Mutations in a minibinder designed against a Bacteroides DUF2693 domain-containing protein

The target is a DUF2693 domain-containing protein from Bacteroides.

Target sequence: MTKEKRLIATNKTEEERDRLTEVWKKRIVSEKGYSETIAERIAEKVKSLADYMQYGHAIIAYYRQNGSFQLVTGTLISYSKDFHHSYDMKQVHSTFIFWCMEEKGWRTFQIENFLDWKPIV

Starting binder sequence: SKDKEKIKEIIEIIEELETPEEKLKAAKKLLEVIEKIEEKDPKLKYVRIFIENMIEELEEDIEKGEGHSEKFIKQIIDGAEKAIKILEEEE

Predicted structure:
């Protein structure tokens, strides 16, 4: 319970990050029928979006549940102020929340309905 | 406007074409049209980037034969229709 347990503990943070995108990847495959390769790319883009929006603004393309195409400006900068706790992407199981600049409110999309994003610089 | 009507014509061509390879060629023409007018509105630049990325996904899907071309073609068309709406808002 010595060297091997320490090695396992050292890799735990990397494993936790991989589990998040694996959850999203599996959902994308299940709900949309994409290949695992495409689903993995989509999941990594969602992770990158969540990371960036904590400190910046992004253009986000996604479908609403009714199939309506959306191209909007979003951020998570005010998340902690509005929700009174830090943003934690590990709590995102299927529903991704963001502040929509155009609609001046918090909006959501399901992970499998995400299409693409770009940083606003 | 002329730009809006040109985009509509290309969408119709994409819908009428039979193969993903033909649709890809028409989608690249669509990209050129949007690229020429994107300075009119920052949202048009983001539509162009989105379509460009979906064209890349379509190219890879055609090469691998994975059968997702219809999804990417739909996404390209939806992006083009957003461009039309952006242009209509200026009218």
């Amino acid at each position: 319970m010595t060297k091997e347990k320490r090695l396992i503990a050292t890799n735990k943070t990397e494993e936790e990050r991989d589990r998040l995108t694996e959850v999203w990847k599996k959902r994308i495959v299940s709900e949309k029928g994409y290949s695992e390769t495409i689903a993995e790319r989509i999941a990594e883009k969602v992770k990158s979006l969540a990371d960036y929006m904590q400190y910046g603004h992004a253009i986000i393309a996604y479908y609403r549940q009714n199939g309506s195409f959306q191209l909007v400006t979003g951020t998570l900068i005010s998340y902690s102020k509005d929700f009174h706790h830090s943003y934690d992407m590990k709590q995102v199981h299927s529903t991704f929340i963001f502040w929509c600049m155009e609609e001046k409110g918090w909006r959501t999309f399901q992970i499998e309905n995400f299409l693409d994003w770009k940083p606003i610089v | 406007s002329k730009d809006k009507e040109k985009i509509k014509e290309i969408i119709e061509i994409i819908e009428e074409l039979e193969t993903p390879e033909e649709k890809l060629k028409a989608a690249k023409k669509l990209l050129e049209v949007i690229e020429k007018i994107e300075e009119k509105d920052p949202k048009l630049k983001y539509v162009r980037i989105f379509i460009e990325n979906m064209i890349e996904e379509l190219e890879e899907d055609i090469e691998k034969g994975e059968g997702h071309s219809e999804k990417f073609i739909k996404q390209i068309i939806d992006g083009a229709e957003k461009a039309i709406k952006i242009l209509e808002e200026e009218e």

All structures and binding effects described here are computed, and none has been measured.

(1) The first variant has phenylalanine in place of the binder's Tyr46, serine in place of Glu66, valine in place of Gln75 and arginine in place of Lys82. Predicted affinity falls sharply, and the starting design remains the incumbent. Originally, Tyr46 rests on target Ile59 and Lys82 on target Phe69, while Glu66 and Gln75 hydrogen-bond to target Ser35 and Tyr34, respectively. Valine cannot keep the latter bond, but the variant has no reliable modelled placement, and no single mutation can be blamed.

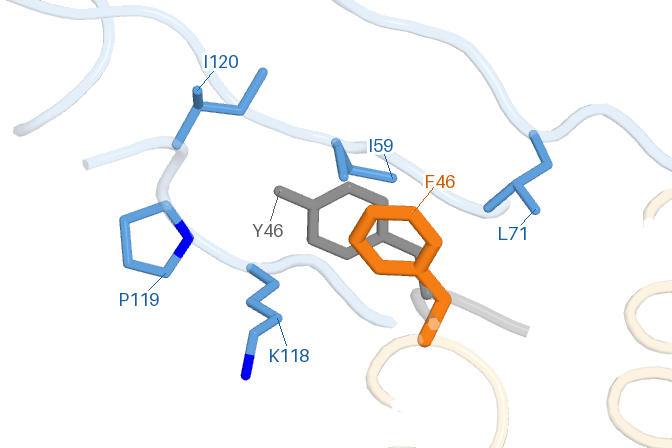
Phenylalanine (orange) in place of binder Tyr46 (gray), with target residues including Ile59, Leu71 and Lys118 in blue. The close-ups each come from a single predicted structure, whose polar contacts are dashed; some don't hold up in repeat predictions, and the text doesn't count them.

(2) Tryptophan in place of Phe50, in the binder's third helix, is predicted to impair binding severely and is dropped. The phenylalanine lies against Ala61, Phe69, Leu115 and Asp116 on the target's strands. No dependable complex emerges with tryptophan, which suggests that this largely nonpolar site cannot accommodate the larger indole.

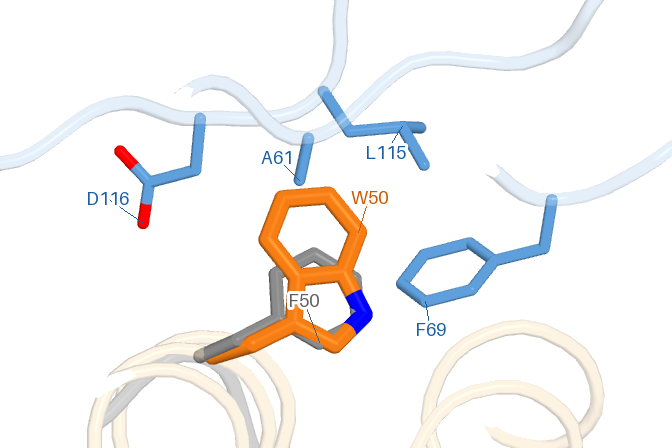
Tryptophan in place of Phe50, overlaid on the earlier pose, with target Ala61, Phe69, Leu115 and Asp116.

(3) With tryptophan in place of Glu60, also in the third helix, predicted affinity drops steeply, and the incumbent stands. The glutamate's salt bridge to target Arg41 gives way to packing against that arginine and target Thr37. The binder shifts, gaining contacts with target Ile38, Lys45 and Lys118 but losing those of its loop residues Glu66 and His68 with target Ser35 and Tyr34. The new contacts apparently do not repay the lost charge pair and the displacement.

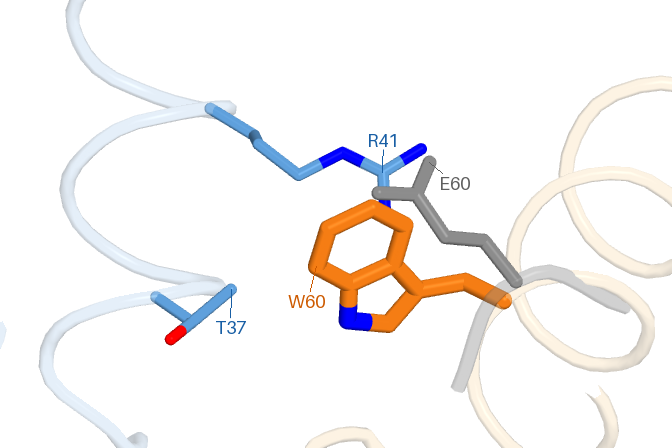
Tryptophan in place of Glu60 beside target Thr37 and Arg41, with the old binder superimposed on the new pose.

(4) Serine in place of Glu90 leaves predicted binding essentially unchanged and is not kept. The position lies at the end of the binder's fourth helix, where neither side chain makes lasting contact with the target.

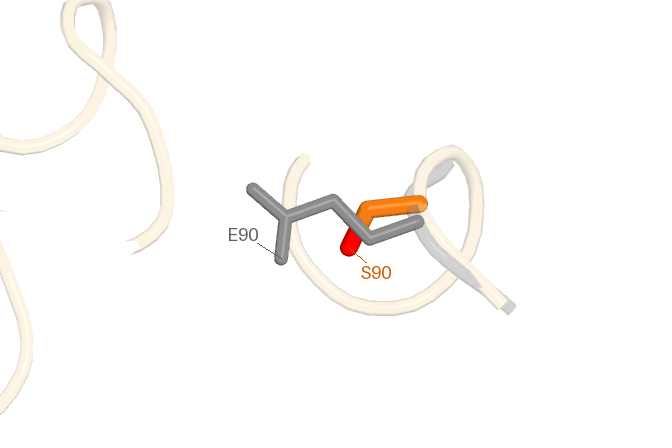
Serine in place of Glu90, with no target residue near enough to show.

(5) Asparagine in place of Tyr46, together with phenylalanine in place of Asp61, is predicted to impair binding, so the incumbent is retained. Asn46 still touches target Ile59, and Phe61 reaches Ile38 and Arg41 on the target's helix, where the aspartate had no steady partner. Elsewhere, binder Val47, Met54 and Glu57 gain contacts, while those of Phe50 with target Leu115, Glu66 with target Ser35 and His68 with target Tyr34 disappear. This mixed exchange does not reveal which mutation is costly.

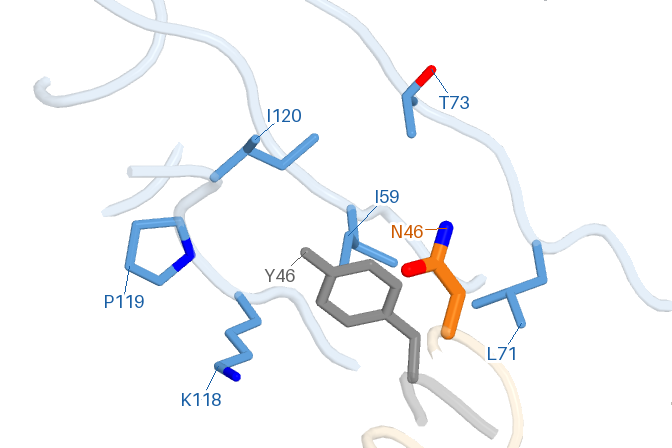
Asparagine in place of Tyr46, near target Ile59, Leu71, Thr73 and Lys118.

(6) Aspartate in place of Glu57, in the third helix, makes little difference to predicted affinity and is set aside. The shorter acid loses the salt bridge to target Arg41, while binder Val47 gains contact with target Leu71. The bridge seems dispensable here, perhaps because binder Glu60 also pairs with that arginine.

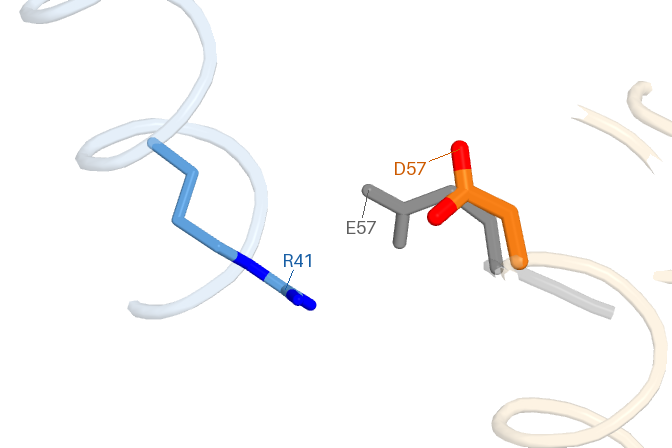
Aspartate in place of Glu57, with target Arg41.

(7) This variant combines asparagine in place of Tyr46, serine in place of Asn53, phenylalanine in place of Asp61 and alanine in place of Ser69. Predicted affinity rises, and all four mutations pass into the new incumbent. Asn46 and Phe61 make the same contacts as in variant 5, and the same binder contacts are lost. Ser53 preserves the hydrogen bond to target Asp116, and position 69 has no steady target partner before or after. Binder Ile49 now meets target Ile59, and binder Val47 and Phe50 meet target Leu71. Only Ser53 and Ala69 separate this design from variant 5, so one or both account for the reversal. The smaller serine may let the third helix settle against the target's strands, and alanine may stabilize the fourth helix.

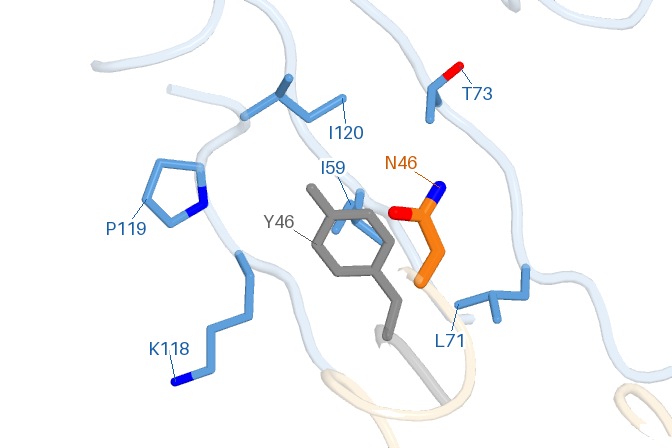
Asparagine in place of Tyr46, with target Ile59, Leu71, Thr73 and Lys118.

(8) Aspartate in place of Glu57, histidine in place of Glu60, and leucine in place of both Lys74 and Asp78 are together predicted to impair binding greatly. None is adopted. Asp57 keeps the incumbent's salt bridges to target Arg41 and Lys45 but sits near the like charge of target Asp116. His60 only grazes Arg41, where glutamate formed a salt bridge. In the fourth helix, Leu78 packs against target Tyr63 and Phe69 but cannot hydrogen-bond to the tyrosine as aspartate did, and position 74 remains marginal. The lost polar interactions and the repulsion may all contribute.

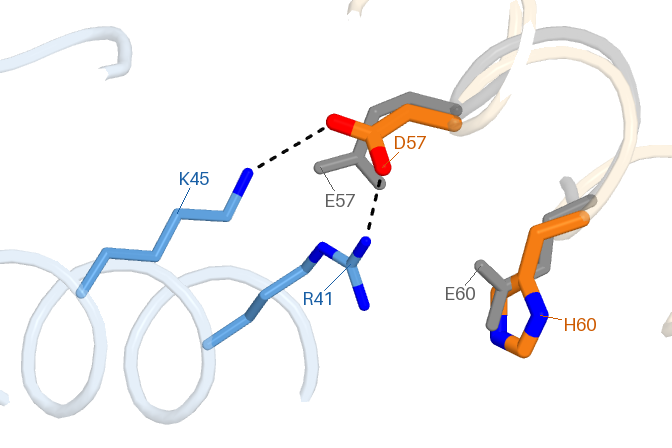
Aspartate in place of Glu57 and histidine in place of Glu60, with target Arg41 and Lys45.

(9) With histidine in place of Asn46 and tyrosine in place of Lys74, predicted binding holds roughly level, and the incumbent stays. Histidine rests on target Ile59 as asparagine does, and Tyr74 gives up only a glancing contact with target Tyr63. Neither ring appears to add anything useful.

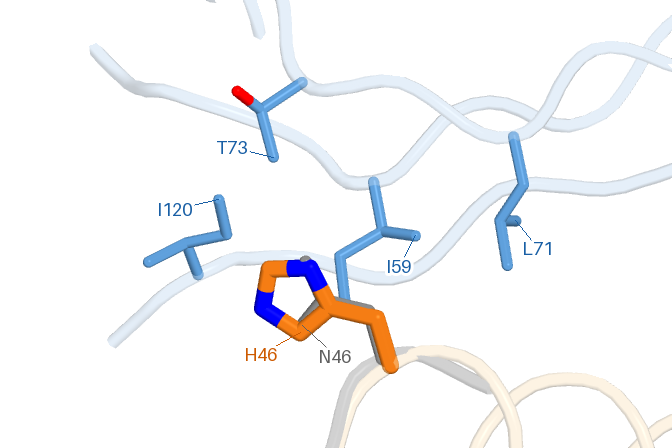
Histidine in place of Asn46, near target Ile59, Leu71, Thr73 and Ile120.

(10) The next variant has tyrosine in place of Phe50, aspartate in place of Glu57, glutamate in place of Gln75 and glycine in place of Asp78. Predicted affinity falls a long way, and the variant is discarded. Its position on the target is uncertain, so only the old contacts offer clues. Tyr50 could push a hydroxyl among target Ala61, Phe69 and Leu71, and Glu75 could put a charge beside target Leu115. Gly78 removes the side chain bonded to target Tyr63 and may loosen the fourth helix. These effects cannot be separated.

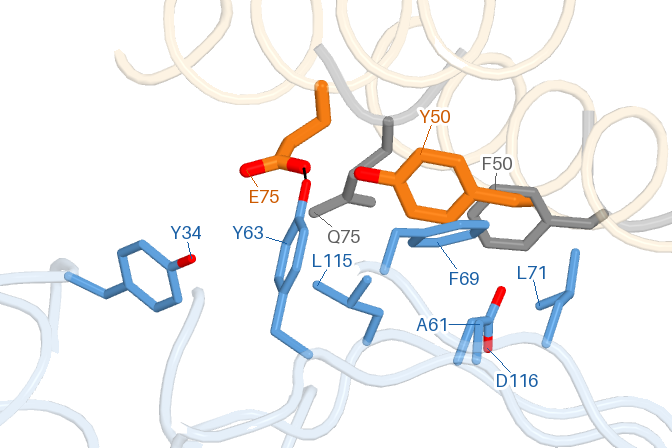
Tyrosine in place of Phe50 and glutamate in place of Gln75, with target residues including Tyr34, Ala61, Phe69 and Leu115.

(11) Tyrosine in place of Lys71, in the fourth helix, is predicted to improve binding substantially, and this variant becomes the incumbent. Both side chains lie against target Tyr34 and Ile38, but a rigid ring may cover these nonpolar surfaces better than a flexible, charged chain. Binder Phe61 also gains contact with target Thr37, although binder Glu57 comes close to the like-charged target Asp116.

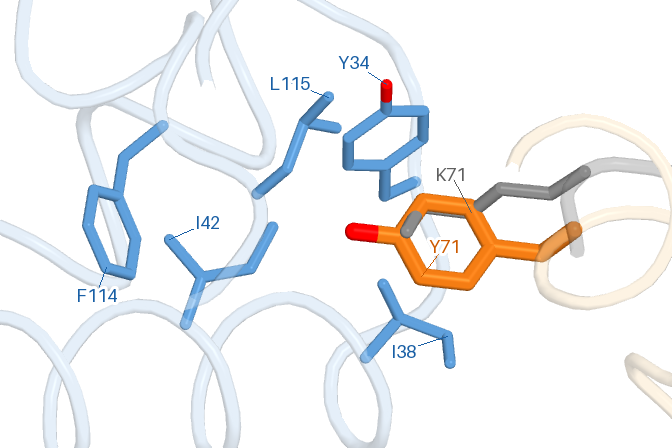
Tyrosine in place of Lys71, with target Tyr34, Ile38, Ile42, Phe114 and Leu115.

(12) Isoleucine in place of Ser53, tyrosine in place of Phe61, lysine in place of Phe72 and glutamine in place of Gly79 bring a large fall in predicted affinity. The incumbent is unchanged. No credible bound arrangement is found, but several causes are plausible. Isoleucine cannot supply serine's hydrogen bond to target Asp116. Both phenylalanines cover target Ile38, and their replacements are more polar, with Lys72 adding positive charge near target Arg41. Glutamine adds bulk where glycine just brushes target Phe69.

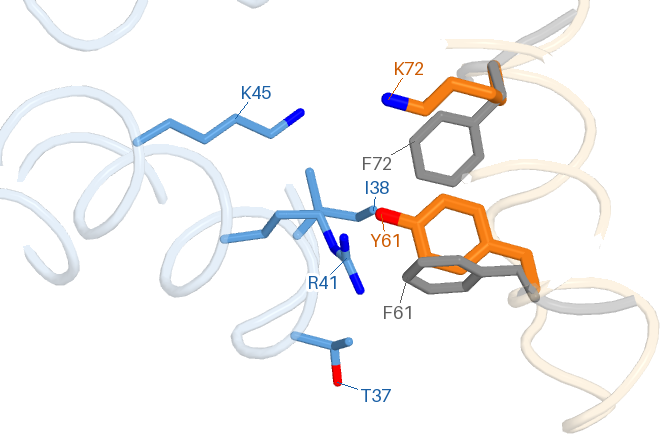
Tyrosine in place of Phe61 and lysine in place of Phe72, overlaid on the earlier pose, with target Thr37, Ile38, Arg41 and Lys45.

(13) A variant with leucine in place of Asn46, glutamine in place of His68, alanine in place of Tyr71 and tyrosine in place of Asp78 is predicted to impair binding heavily and goes no further. It cannot be placed on the target with confidence. Alanine would remove most of the packing against target Tyr34 and Ile38, and the other mutations alter the partners of target Ile59, Ser35 and Tyr63. Their individual shares are unknown.

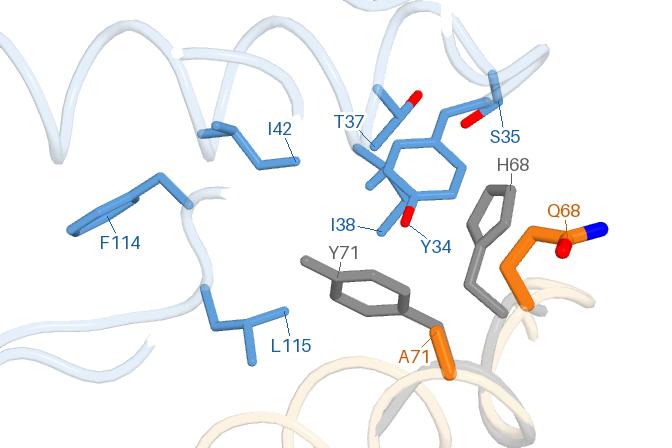
Glutamine in place of His68 and alanine in place of Tyr71, overlaid on the earlier pose, with target residues including Tyr34, Ser35 and Ile38.

(14) Asparagine in place of His68, in the loop before the fourth helix, has no appreciable effect on predicted affinity and is not retained. Like histidine, it hydrogen-bonds to target Ser35 and packs against target Ile38, so a ring seems unnecessary here. Target Arg41 exchanges partners, losing binder Glu60 and Phe61 while making new contacts with binder Glu57, Tyr71 and Phe72.

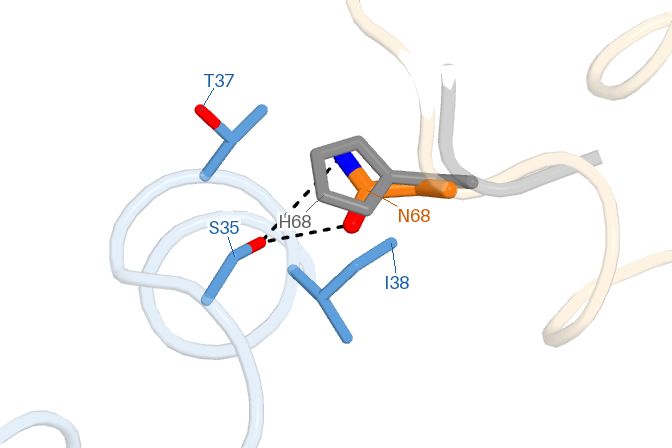
Asparagine in place of His68, with target Ser35, Thr37 and Ile38.

(15) Glutamate in place of Ile13 and glutamine in place of Met54 are jointly predicted to improve binding, and both enter the incumbent. In the third helix, methionine merely packs against target Asp116, whereas glutamine hydrogen-bonds to it, a better match for an acidic residue. This is the likelier source of the gain, since position 13, in the first helix, has no steady target contact either way. Neither mutation is tested alone, however.

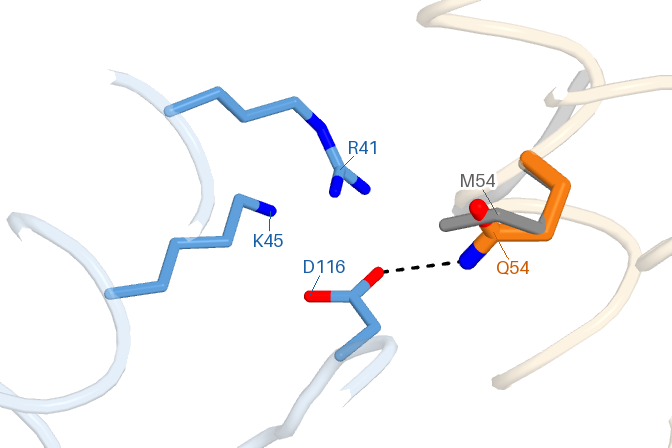
Glutamine in place of Met54, with target Arg41, Lys45 and Asp116.

(16) With lysine in place of Tyr71, restoring the original residue, predicted affinity stays about the same, and the incumbent keeps its tyrosine. Lysine still packs against target Tyr34 and Ile38 but lacks the hydrogen bond that tyrosine now makes to target Arg41. The contacts do not explain the contrast with variant 11. Tyrosine's advantage may depend on the background, which now includes Glu13 and Gln54.

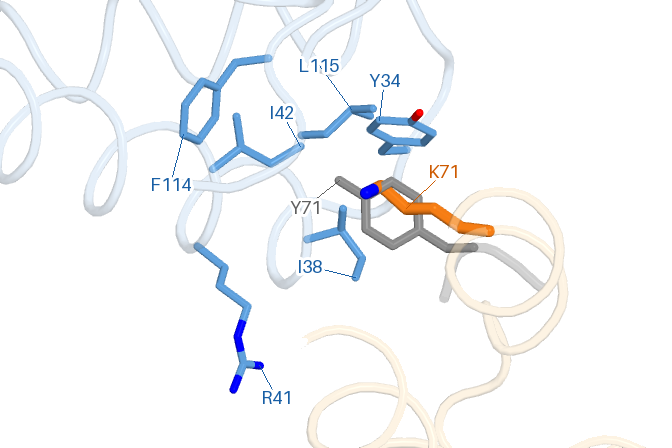
Lysine in place of Tyr71, with target residues including Tyr34, Ile38, Arg41 and Leu115.

The best design overall is variant 15, which carries Glu13, Asn46, Ser53, Gln54, Phe61, Ala69 and Tyr71. Its interface is modelled with confidence, and its predicted affinity is far above that of the starting design.

Final binder sequence: SKDKEKIKEIIEEIEELETPEEKLKAAKKLLEVIEKIEEKDPKLKNVRIFIESQIEELEEFIEKGEGHAEYFIKQIIDGAEKAIKILEEEE

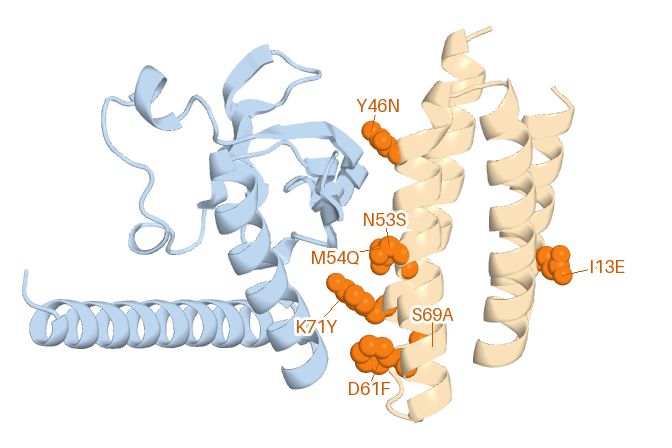
The final complex, with the target in pale blue, the binder in pale orange and the side chains that differ from the start as orange spheres.

Against this target, the predictions favor a binder whose third and fourth helices cover two largely nonpolar surfaces and satisfy the polar groups around them. On the target's strands, Ala61, Phe69 and Leu71 suit phenylalanine at binder position 50, supported by Val47 and Ile49. Position 46, against target Ile59, accepts asparagine or histidine. Around target Tyr34 and Ile38, the favored design places aromatic rings at binder positions 61, 71 and 72. Phe61 appears in a successful variant only alongside Ser53 and Ala69, and lysine serves about as well as Tyr71 in the final background.

Among polar contacts, the predictions favor neutral hydrogen-bond donors, Ser53 and Gln54, facing target Asp116. The best design also keeps an acid at position 57 for target Arg41 and Lys45, Asp78 for target Tyr63, and histidine at position 68 for target Ser35, where asparagine does comparably well. The clearest changes to avoid are tryptophan at position 50 or 60. Stripping hydrogen-bonding groups from positions 53 and 78, or putting a charge at position 72, also looks unfavorable, although that evidence comes only from variants with several mutations.